Substitutions in a minibinder against a tape measure protein

The target is the contractile injection system tape measure protein from Kordiimonadales.

Target sequence: MQKKTDEPAAGPKQAPTAPLSAPELKAKLARFYDRFTDEASVQRAVREQLSVRRSIDPAKEAEPKAAKRPATSAGLVLIAPYLPVFLRNLGLLSPTGTFEGNGATKAAMTLHFLATGRDAETGDDLFFIQHLLGVDHDNGERLPVPAPHKDEAERLLGSIIANWPAAQSLKVAGLREAMLQRGGILEKASDTDQLQVSPHPIDVLLSSIPWGFGAVYHPWMARPMVVDWP

Starting binder: MSKLKISKESYKKIKEIFKKMGLPLDLGEEEEDGYISLDAEIFMNLLVAIFFYSEPSPLGINDKEYIQEILDILEKE

Here is the predicted structure of the unmutated complex.
């Protein structure tokens, strides 16, 4: 039921407001981004004028390099902004961002299928995915991925290709093989995690992706992850 | 990165819209001045993803309309 306040003449019908289009969304977001980026830059400059000089703190060297781990399927960060909607559509995510029952295991298995088109076979297949989901990676449970969840994974990949024209020639299999199934190094730090994705010449396509993948942070994660994809 | 600062009232309205979409929004931090701070890039990329991946639900929920409501709230900040 559309309703506006009573119009005085009630004459020939007025069309409702047109639905938001993709160009309109991008224009609005670009305006907000520029506005807040400019404000943050001004505040940073003021802060630096007022900041106290700091000496080197020996405690910073207490963080050992033993926190580095190889990652498979590191390209899943390209779909990170989609994860809340994807998991909602699978029925695996509560509105508060929690997993219930065996939902975390189902989510991990489904994300592995999304990235590879195959079922996970080893714990190493799931390590990065479990980290991305904020799940204990000591969990060895495996569950089959139901056909409706496989269908939803294919639908998500189709949406990515539809909204990223430079990737259309890759098709789903190429997107999986060239972009999603990437190796990387995950380094856990005190305040942020850091992921370095192994570079590949195909990465020139990333300059046209219409969303960002430089940082990942969802309600289920303990801390943000910064992504270095050269 | 860039921070998006919004009033507590606007953040509360946006959280209610996320609840209607069945999506969590729990990444805002209260600043000392009473405003809520969000990572601008992460939040805006989430809105883009919701828009691009949205489908009308069987219950008549339309994620694209909710994105428009959120943008209207932000324009008033």
């Amino acid at each position: 039921m559309q309703k506006k306040t009573d119009e005085p003449a009630a004459g020939p019908k007025q069309a409702p407001t047109a639905p938001l289009s993709a160009p309109e969304l991008k224009a609005k977001l670009a305006r907000f981004y520029d506005r807040f980026t400019d404000e943050a830059s001004v505040q940073r400059a003021v802060r630096e004028q007022l900041s106290v000089r700091r000496s080197i703190d020996p405690a910073k060297e207490a963080e050992p390099k033993a926190a580095k781990r190889p990652a498979t399927s590191a390209g899943l960060v390209l779909i990170a902004p989609y994860l809340p909607v994807f998991l909602r559509n699978l029925g695996l995510l509560s509105p508060t961002g929690t997993f219930e029952g065996n939902g975390a295991t189902k989510a991990a298995m489904t994300l592995h299928f999304l990235a590879t088109g195959r079922d996970a076979e080893t714990g190493d297949d799931l390590f990065f995915i479990q980290h991305l989901l904020g799940v204990d990676h000591d969990n060895g449970e495996r569950l089959p991925v139901p056909a409706p969840h496989k269908d939803e994974a294919e639908r998500l990949l189709g949406s990515i290709i539809a909204n990223w024209p430079a990737a259309q020639s890759l098709k789903v299999a190429g997107l999986r093989e060239a972009m999603l199934q990437r190796g990387g190094i995950l380094e856990k730090a005190s305040d942020t995690d850091q992921l370095q994705v192994s570079p590949h010449p195909i990465d020139v396509l990333l300059s046209s992706i219409p969303w960002g993948f430089g940082a990942v942070y969802h309600p289920w994660m303990a801390r943000p992850m910064v992504v270095d994809w050269p | 990165m860039s921070k998006l600062k919004i009033s507590k009232e606007s953040y509360k309205k946006i959280k209610e819209i996320f609840k209607k979409m069945g999506l969590p929004l729990d990444l805002g931090e209260e600043e000392e001045d009473g405003y809520i701070s969000l990572d601008a890039e992460i939040f805006m990329n989430l809105l883009v993803a919701i828009f691009f991946y949205s489908e009308p639900s069987p219950l008549g929920i339309n994620d694209k309309e909710y994105i428009q409501e959120i943008l209207d709230i932000l324009e008033k900040e």

All structures and binding effects here are computed, and would need experiments to confirm them.

1. The first mutant is M21→H + L27→Y. The binder's M21 hydrogen-bonds through its backbone to target R88, and its L27 rests on target Y217. Predicted binding is far weaker than for the starting design. No reliable bound structure emerges, so it is unclear which new ring is at fault.

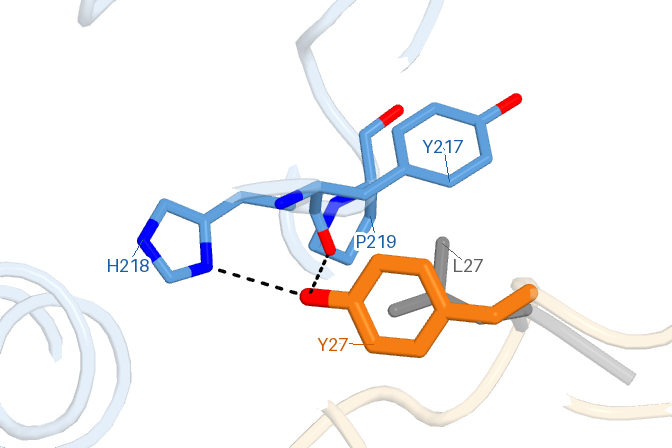
L27→Y beside target Y217, H218 and P219, with the old side chain gray, the new one orange and target residues blue. Dashes in these pictures mark polar contacts in a single prediction; some don't hold up in repeat predictions, and the text doesn't count them.

2. F52→Q + E55→W alters the binder's second helix. F52 lies against target K26, Y82, N163, P210 and W211, while E55 touches target R155. This mutant is predicted to bind much worse and cannot be placed with confidence. Polar glutamine may suit that partly aromatic site poorly, or the tryptophan may be too bulky.

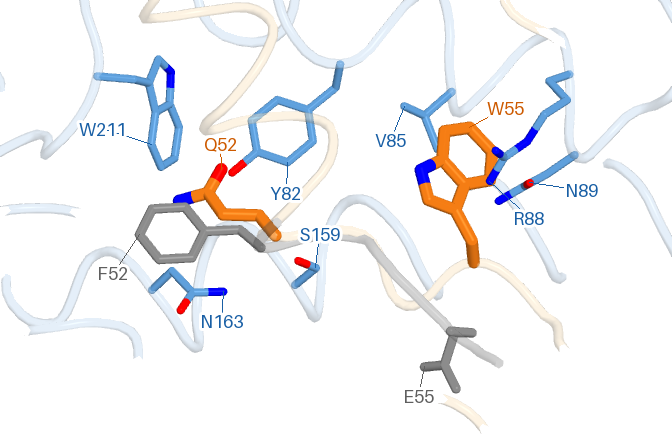
F52→Q + E55→W laid onto the earlier pose, near target Y82, S159, N163 and W211.

3. In L46→F + Y53→D, the original leucine touches target P84. The tyrosine contacts target Y82, V85, F86, R155 and L156 and hydrogen-bonds to E152. Predicted affinity is far lower, with no dependable pose. Aspartate plausibly gives up the ring's packing and brings a like charge near target E152, though L46→F could also contribute.

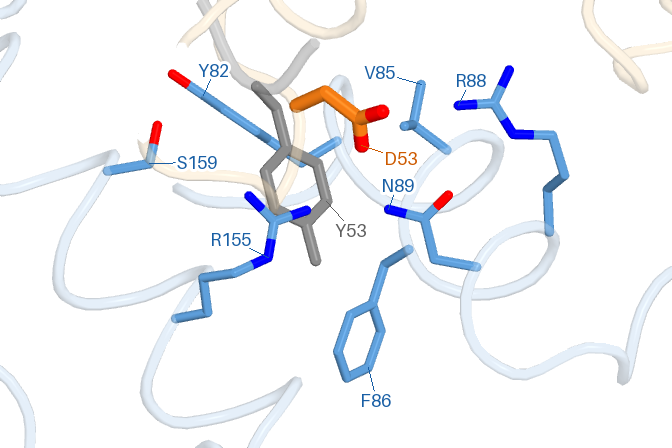
Y53→D superimposed on the earlier pose, among target Y82, V85, F86 and R155.

4. F52→L + E55→A shrinks two binder side chains, the ring against target Y82 and W211 and the glutamate against target R155. The modelled interaction gets much weaker. Without a trustworthy structure, the loss cannot be assigned to either substitution.

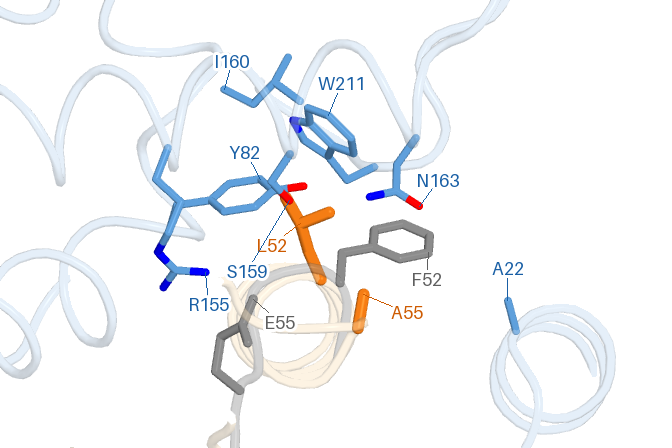
F52→L + E55→A placed on the earlier pose, with target Y82, R155, N163 and W211.

5. I42→M + E55→T replaces an isoleucine that meets target A215 and Y217, along with the glutamate beside target R155. Predicted binding is far weaker, and the binder's placement is uncertain. Threonine's branching may disfavor the helix, or methionine may fit less snugly, but there are no contacts to judge by.

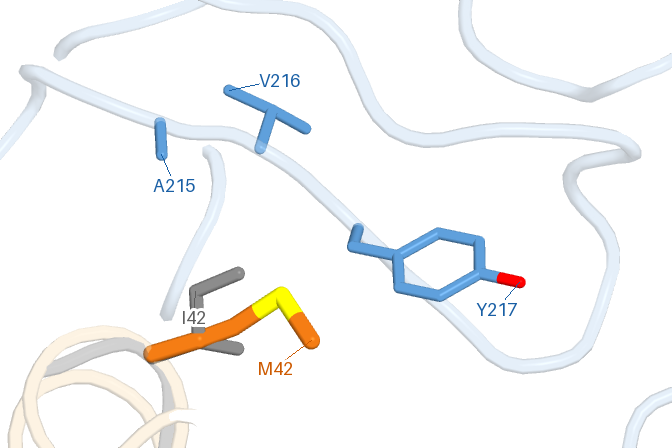
I42→M overlaid on the earlier pose, next to target A215, V216 and Y217.

6. N45→S shortens a binder residue that touches target P81 and G212 and hydrogen-bonds to the G212 backbone. The mutant is predicted to bind far worse. Serine keeps that bond and the P81 contact, but the binder shifts and its I42 leaves target Y217. In this sequence background, the cost may come from the repositioning.

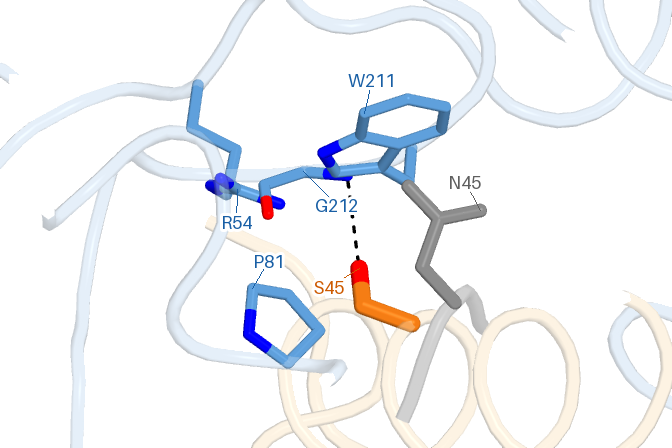
N45→S with target P81, W211 and G212.

7. L23→E + L27→F changes two loop leucines, the first lying on target P84, V85 and R88 and the second on target Y217. Predicted affinity is much lower. E23 forms a salt bridge with target R88 but loses P84, and F27 finds no steady partner. Binder M21 also loses its bond to R88, while binder P24 leaves target L93 and G97. The new charge pair apparently cannot make up for a loosened loop.

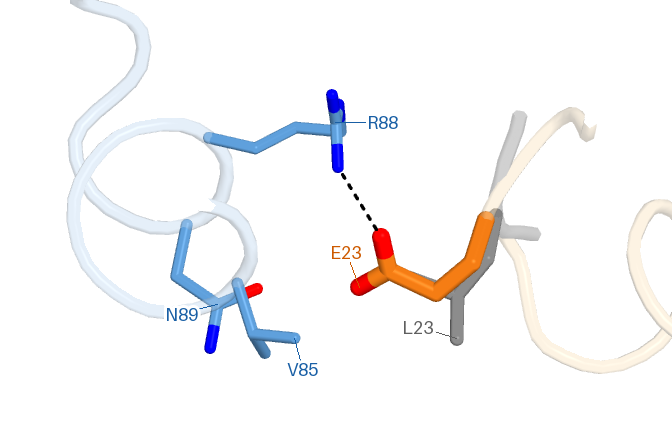
L23→E near target V85, R88 and N89, with the old binder laid onto the new pose.

8. P56→V replaces a proline at the end of the binder's second helix that has no lasting contact with the target. The modelled interaction gets stronger, making this the best design so far, and V56 is carried forward. Valine settles against target R155 and S159, and binder P58 now reaches R155 too. The gain probably comes from extending the packed surface, perhaps helped by a less constrained backbone.

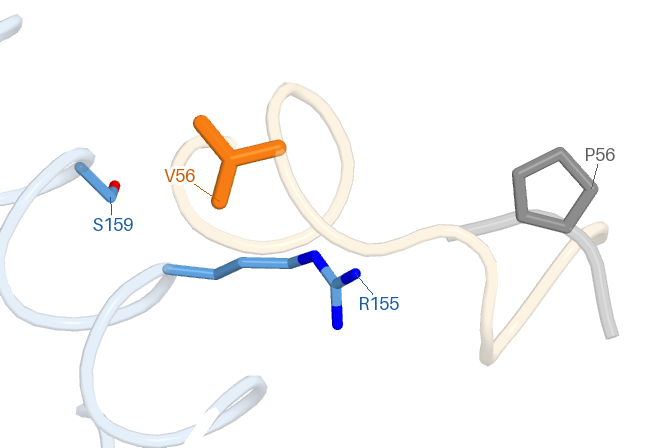
P56→V beside target R155 and S159, with the old binder superimposed on the new pose.

9. P24→Q + L71→Q puts glutamines in the binder's loop and third helix. The proline touches target L93, T96, G97 and P219, and the leucine touches target K28, L29 and F32. Predicted binding is weaker than for the best design so far. Of those target partners, Q24 keeps only T96 and P219, and Q71 only K28. Lost hydrophobic packing at either site is a likely cause.

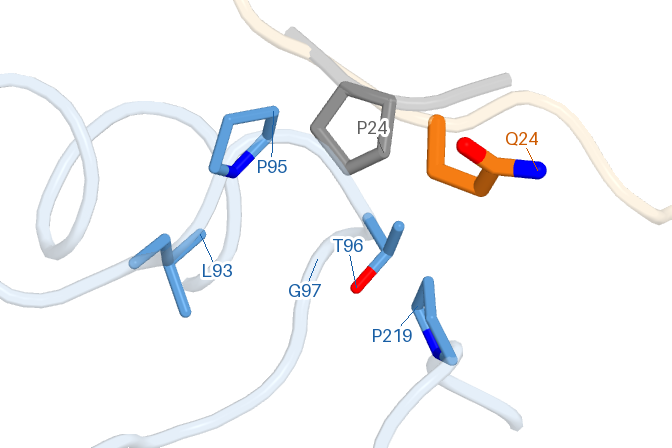
P24→Q among target L93, T96, G97 and P219.

10. M44→N + A49→N changes a methionine lying across target F32, Y33 and F36 and an alanine facing target P81 and Y82. This pair is predicted to bind much worse. N44 retains only target Y33, whereas N49 keeps alanine's partners. Uncovering the aromatic patch probably hurts, and burying a polar amide at binder position 49 may as well.

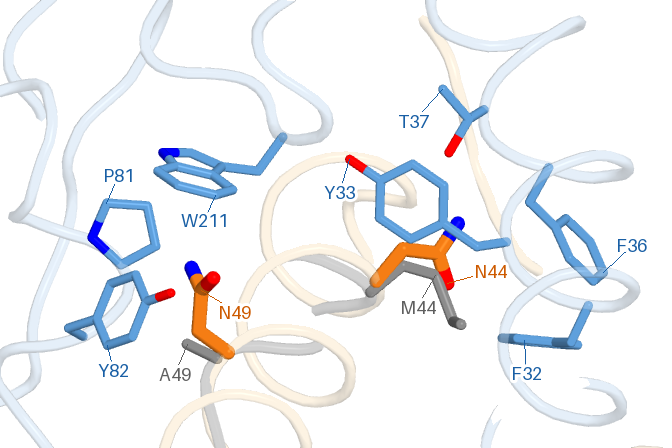
M44→N + A49→N with target F32, Y33, F36, P81 and Y82.

11. L23→I + V48→L keeps both positions hydrophobic. In the best design so far, L23 contacts target P84 and R88, and V48 contacts target L29 and Y33. Predicted affinity is about the same. The pose shifts, with I23 meeting target V85 and R88 and L48 meeting target L25, L29 and W211. Contacts are both gained and lost elsewhere and seem to balance, and neither substitution is kept.

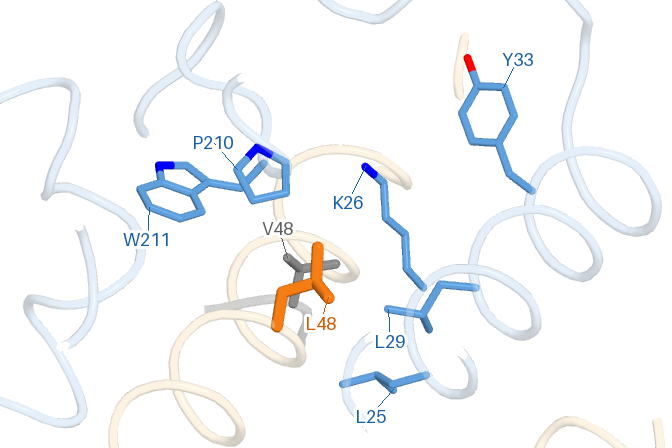
V48→L surrounded by target L25, L29, Y33 and W211.

12. L23→T + N45→S introduces two small hydroxyl side chains. L23 rests on target P84 and R88, while N45 touches target P81 and hydrogen-bonds to target Y33 and the G212 backbone. Predicted binding is stronger, and both substitutions join V56 in the best design so far. T23 adds target V85, S45 keeps the G212 bond but lets go of Y33, and binder E41 now meets G212. Because N45→S alone does much worse in the starting design, its effect may depend on T23 or V56, or T23 may outweigh its cost.

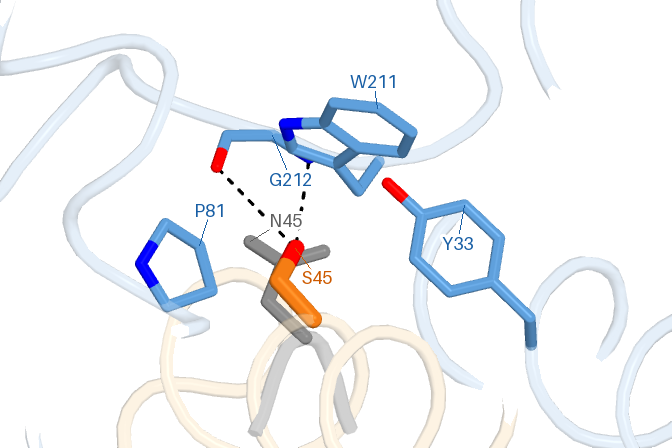
N45→S alongside target Y33, P81, W211 and G212.

13. K64→M removes a charge from the binder's third helix, where lysine leans on target A22 and L25. The modelled interaction is essentially unchanged, so lysine stays. Methionine touches only A22. Binder E55 gains a salt bridge to target K26, but hydrogen bonds to target T17 and A18 disappear, which may cancel the benefit.

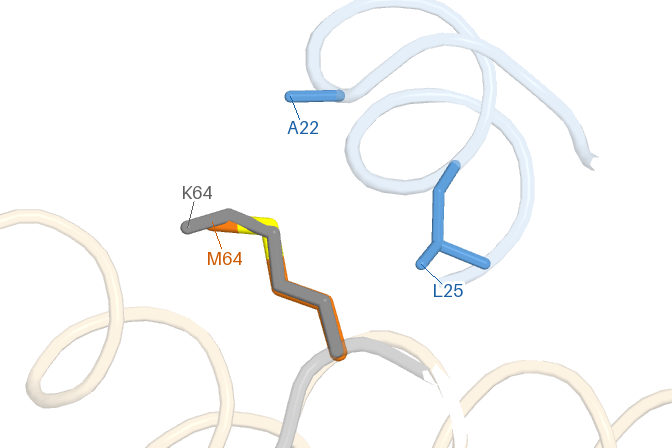
K64→M next to target A22 and L25.

14. V48→T swaps a methyl group for a hydroxyl on a side chain that touches target L29, Y33 and W211. Predicted affinity holds roughly level, and valine is retained. Threonine only grazes target L29, Y33 and P210. The contacts do not explain why this looser fit costs so little.

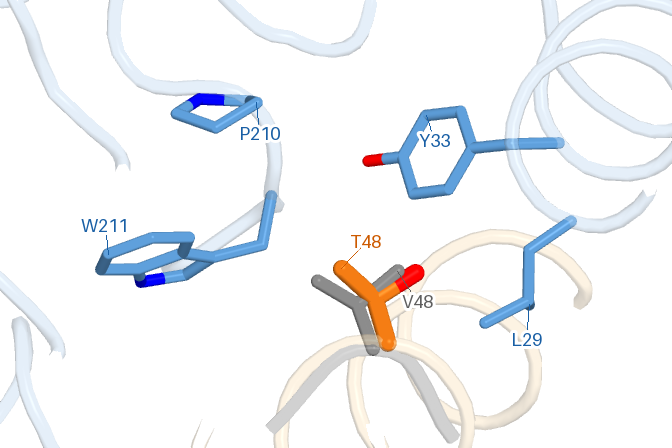
V48→T near target L29, Y33, P210 and W211.

15. A49→Y + K64→Y places tyrosines where alanine meets target P81 and Y82 and lysine meets target A22 and L25. The modelled interaction gets far weaker, and no convincing complex forms. Binder position 49 probably lacks room for a ring, although the tyrosine at 64 cannot be ruled out as the cause.

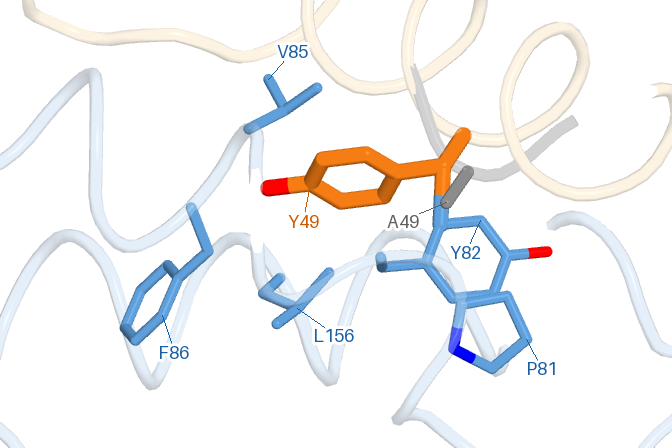
A49→Y with target P81, Y82, V85 and F86.

16. F52→L + E75→R changes the ring against target Y82, N163, P210 and W211, and a glutamate that pairs with target K28 and touches F32. The mutant is predicted to bind about equally well and is not carried forward. L52 keeps target N163, W211 and its backbone bond to S159, while R75 loses the salt bridge and merely brushes target T17 and F32. Leucine can evidently serve here, suggesting that the loss in mutant 4 involves E55→A or the earlier background.

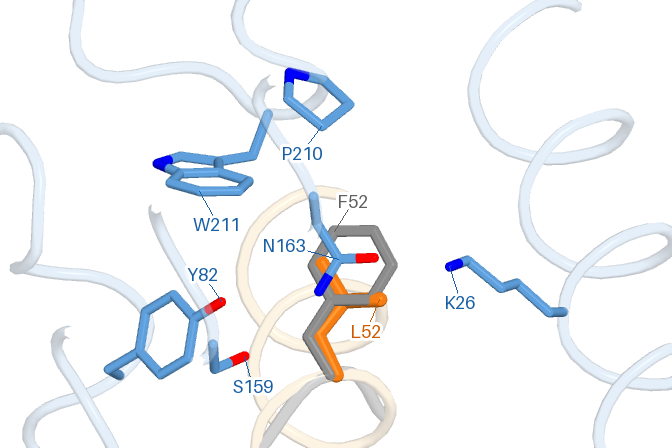
F52→L among target Y82, S159, N163 and W211.

17. K64→Q puts a neutral amide in place of the lysine against target A22 and L25. Predicted binding is much the same, and the substitution is not kept. Glutamine hardly reaches either residue. Hydrogen bonds to target T17 and A18 are lost while binder E41 gains a salt bridge to target R44, possibly an even trade.

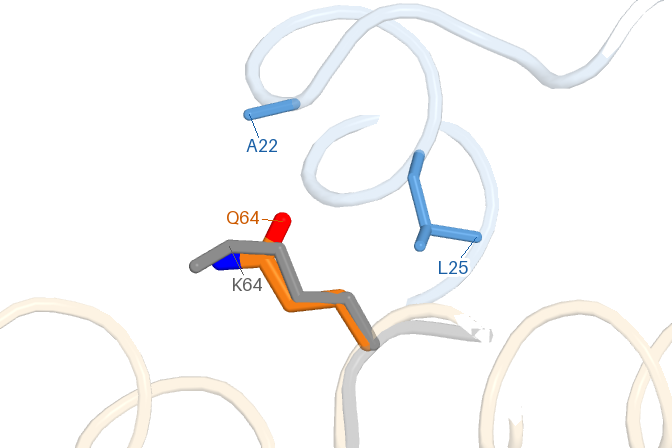
K64→Q beside target A22 and L25.

The best design overall carries L23→T + N45→S + P56→V. It is predicted to bind far better than the starting design, and its interface is modelled with confidence.

Final binder: MSKLKISKESYKKIKEIFKKMGTPLDLGEEEEDGYISLDAEIFMSLLVAIFFYSEVSPLGINDKEYIQEILDILEKE

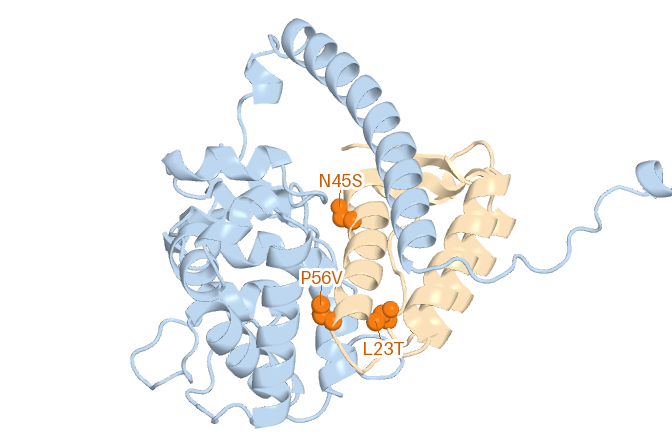
The whole final complex, with the target pale blue, the binder pale orange and the side chains that differ from the start as orange spheres.

The predictions favor a binder whose second helix presents a largely hydrophobic face. Position 44 suits a long nonpolar side chain over target F32, Y33 and F36, and position 49 a small one against target P81 and Y82. Position 52 takes phenylalanine, or in one background leucine, beside target W211. Tyrosine at 53 both packs and hydrogen-bonds to target E152. These preferences are inferred from paired substitutions, whereas valine at 56, against target R155 and S159, is favored on its own.

Around that face, the predictions favor binder T23 together with S45, nonpolar residues at 24 and 71, and leucine at 27. Positions 48, 64 and 75 accept some changes without predicted gain. They argue against polar replacements at 44 and 53, bulk at 49, and giving up established packing for a new salt bridge. Every mutant that replaces binder E55 is also predicted to bind far worse, though none changes it alone.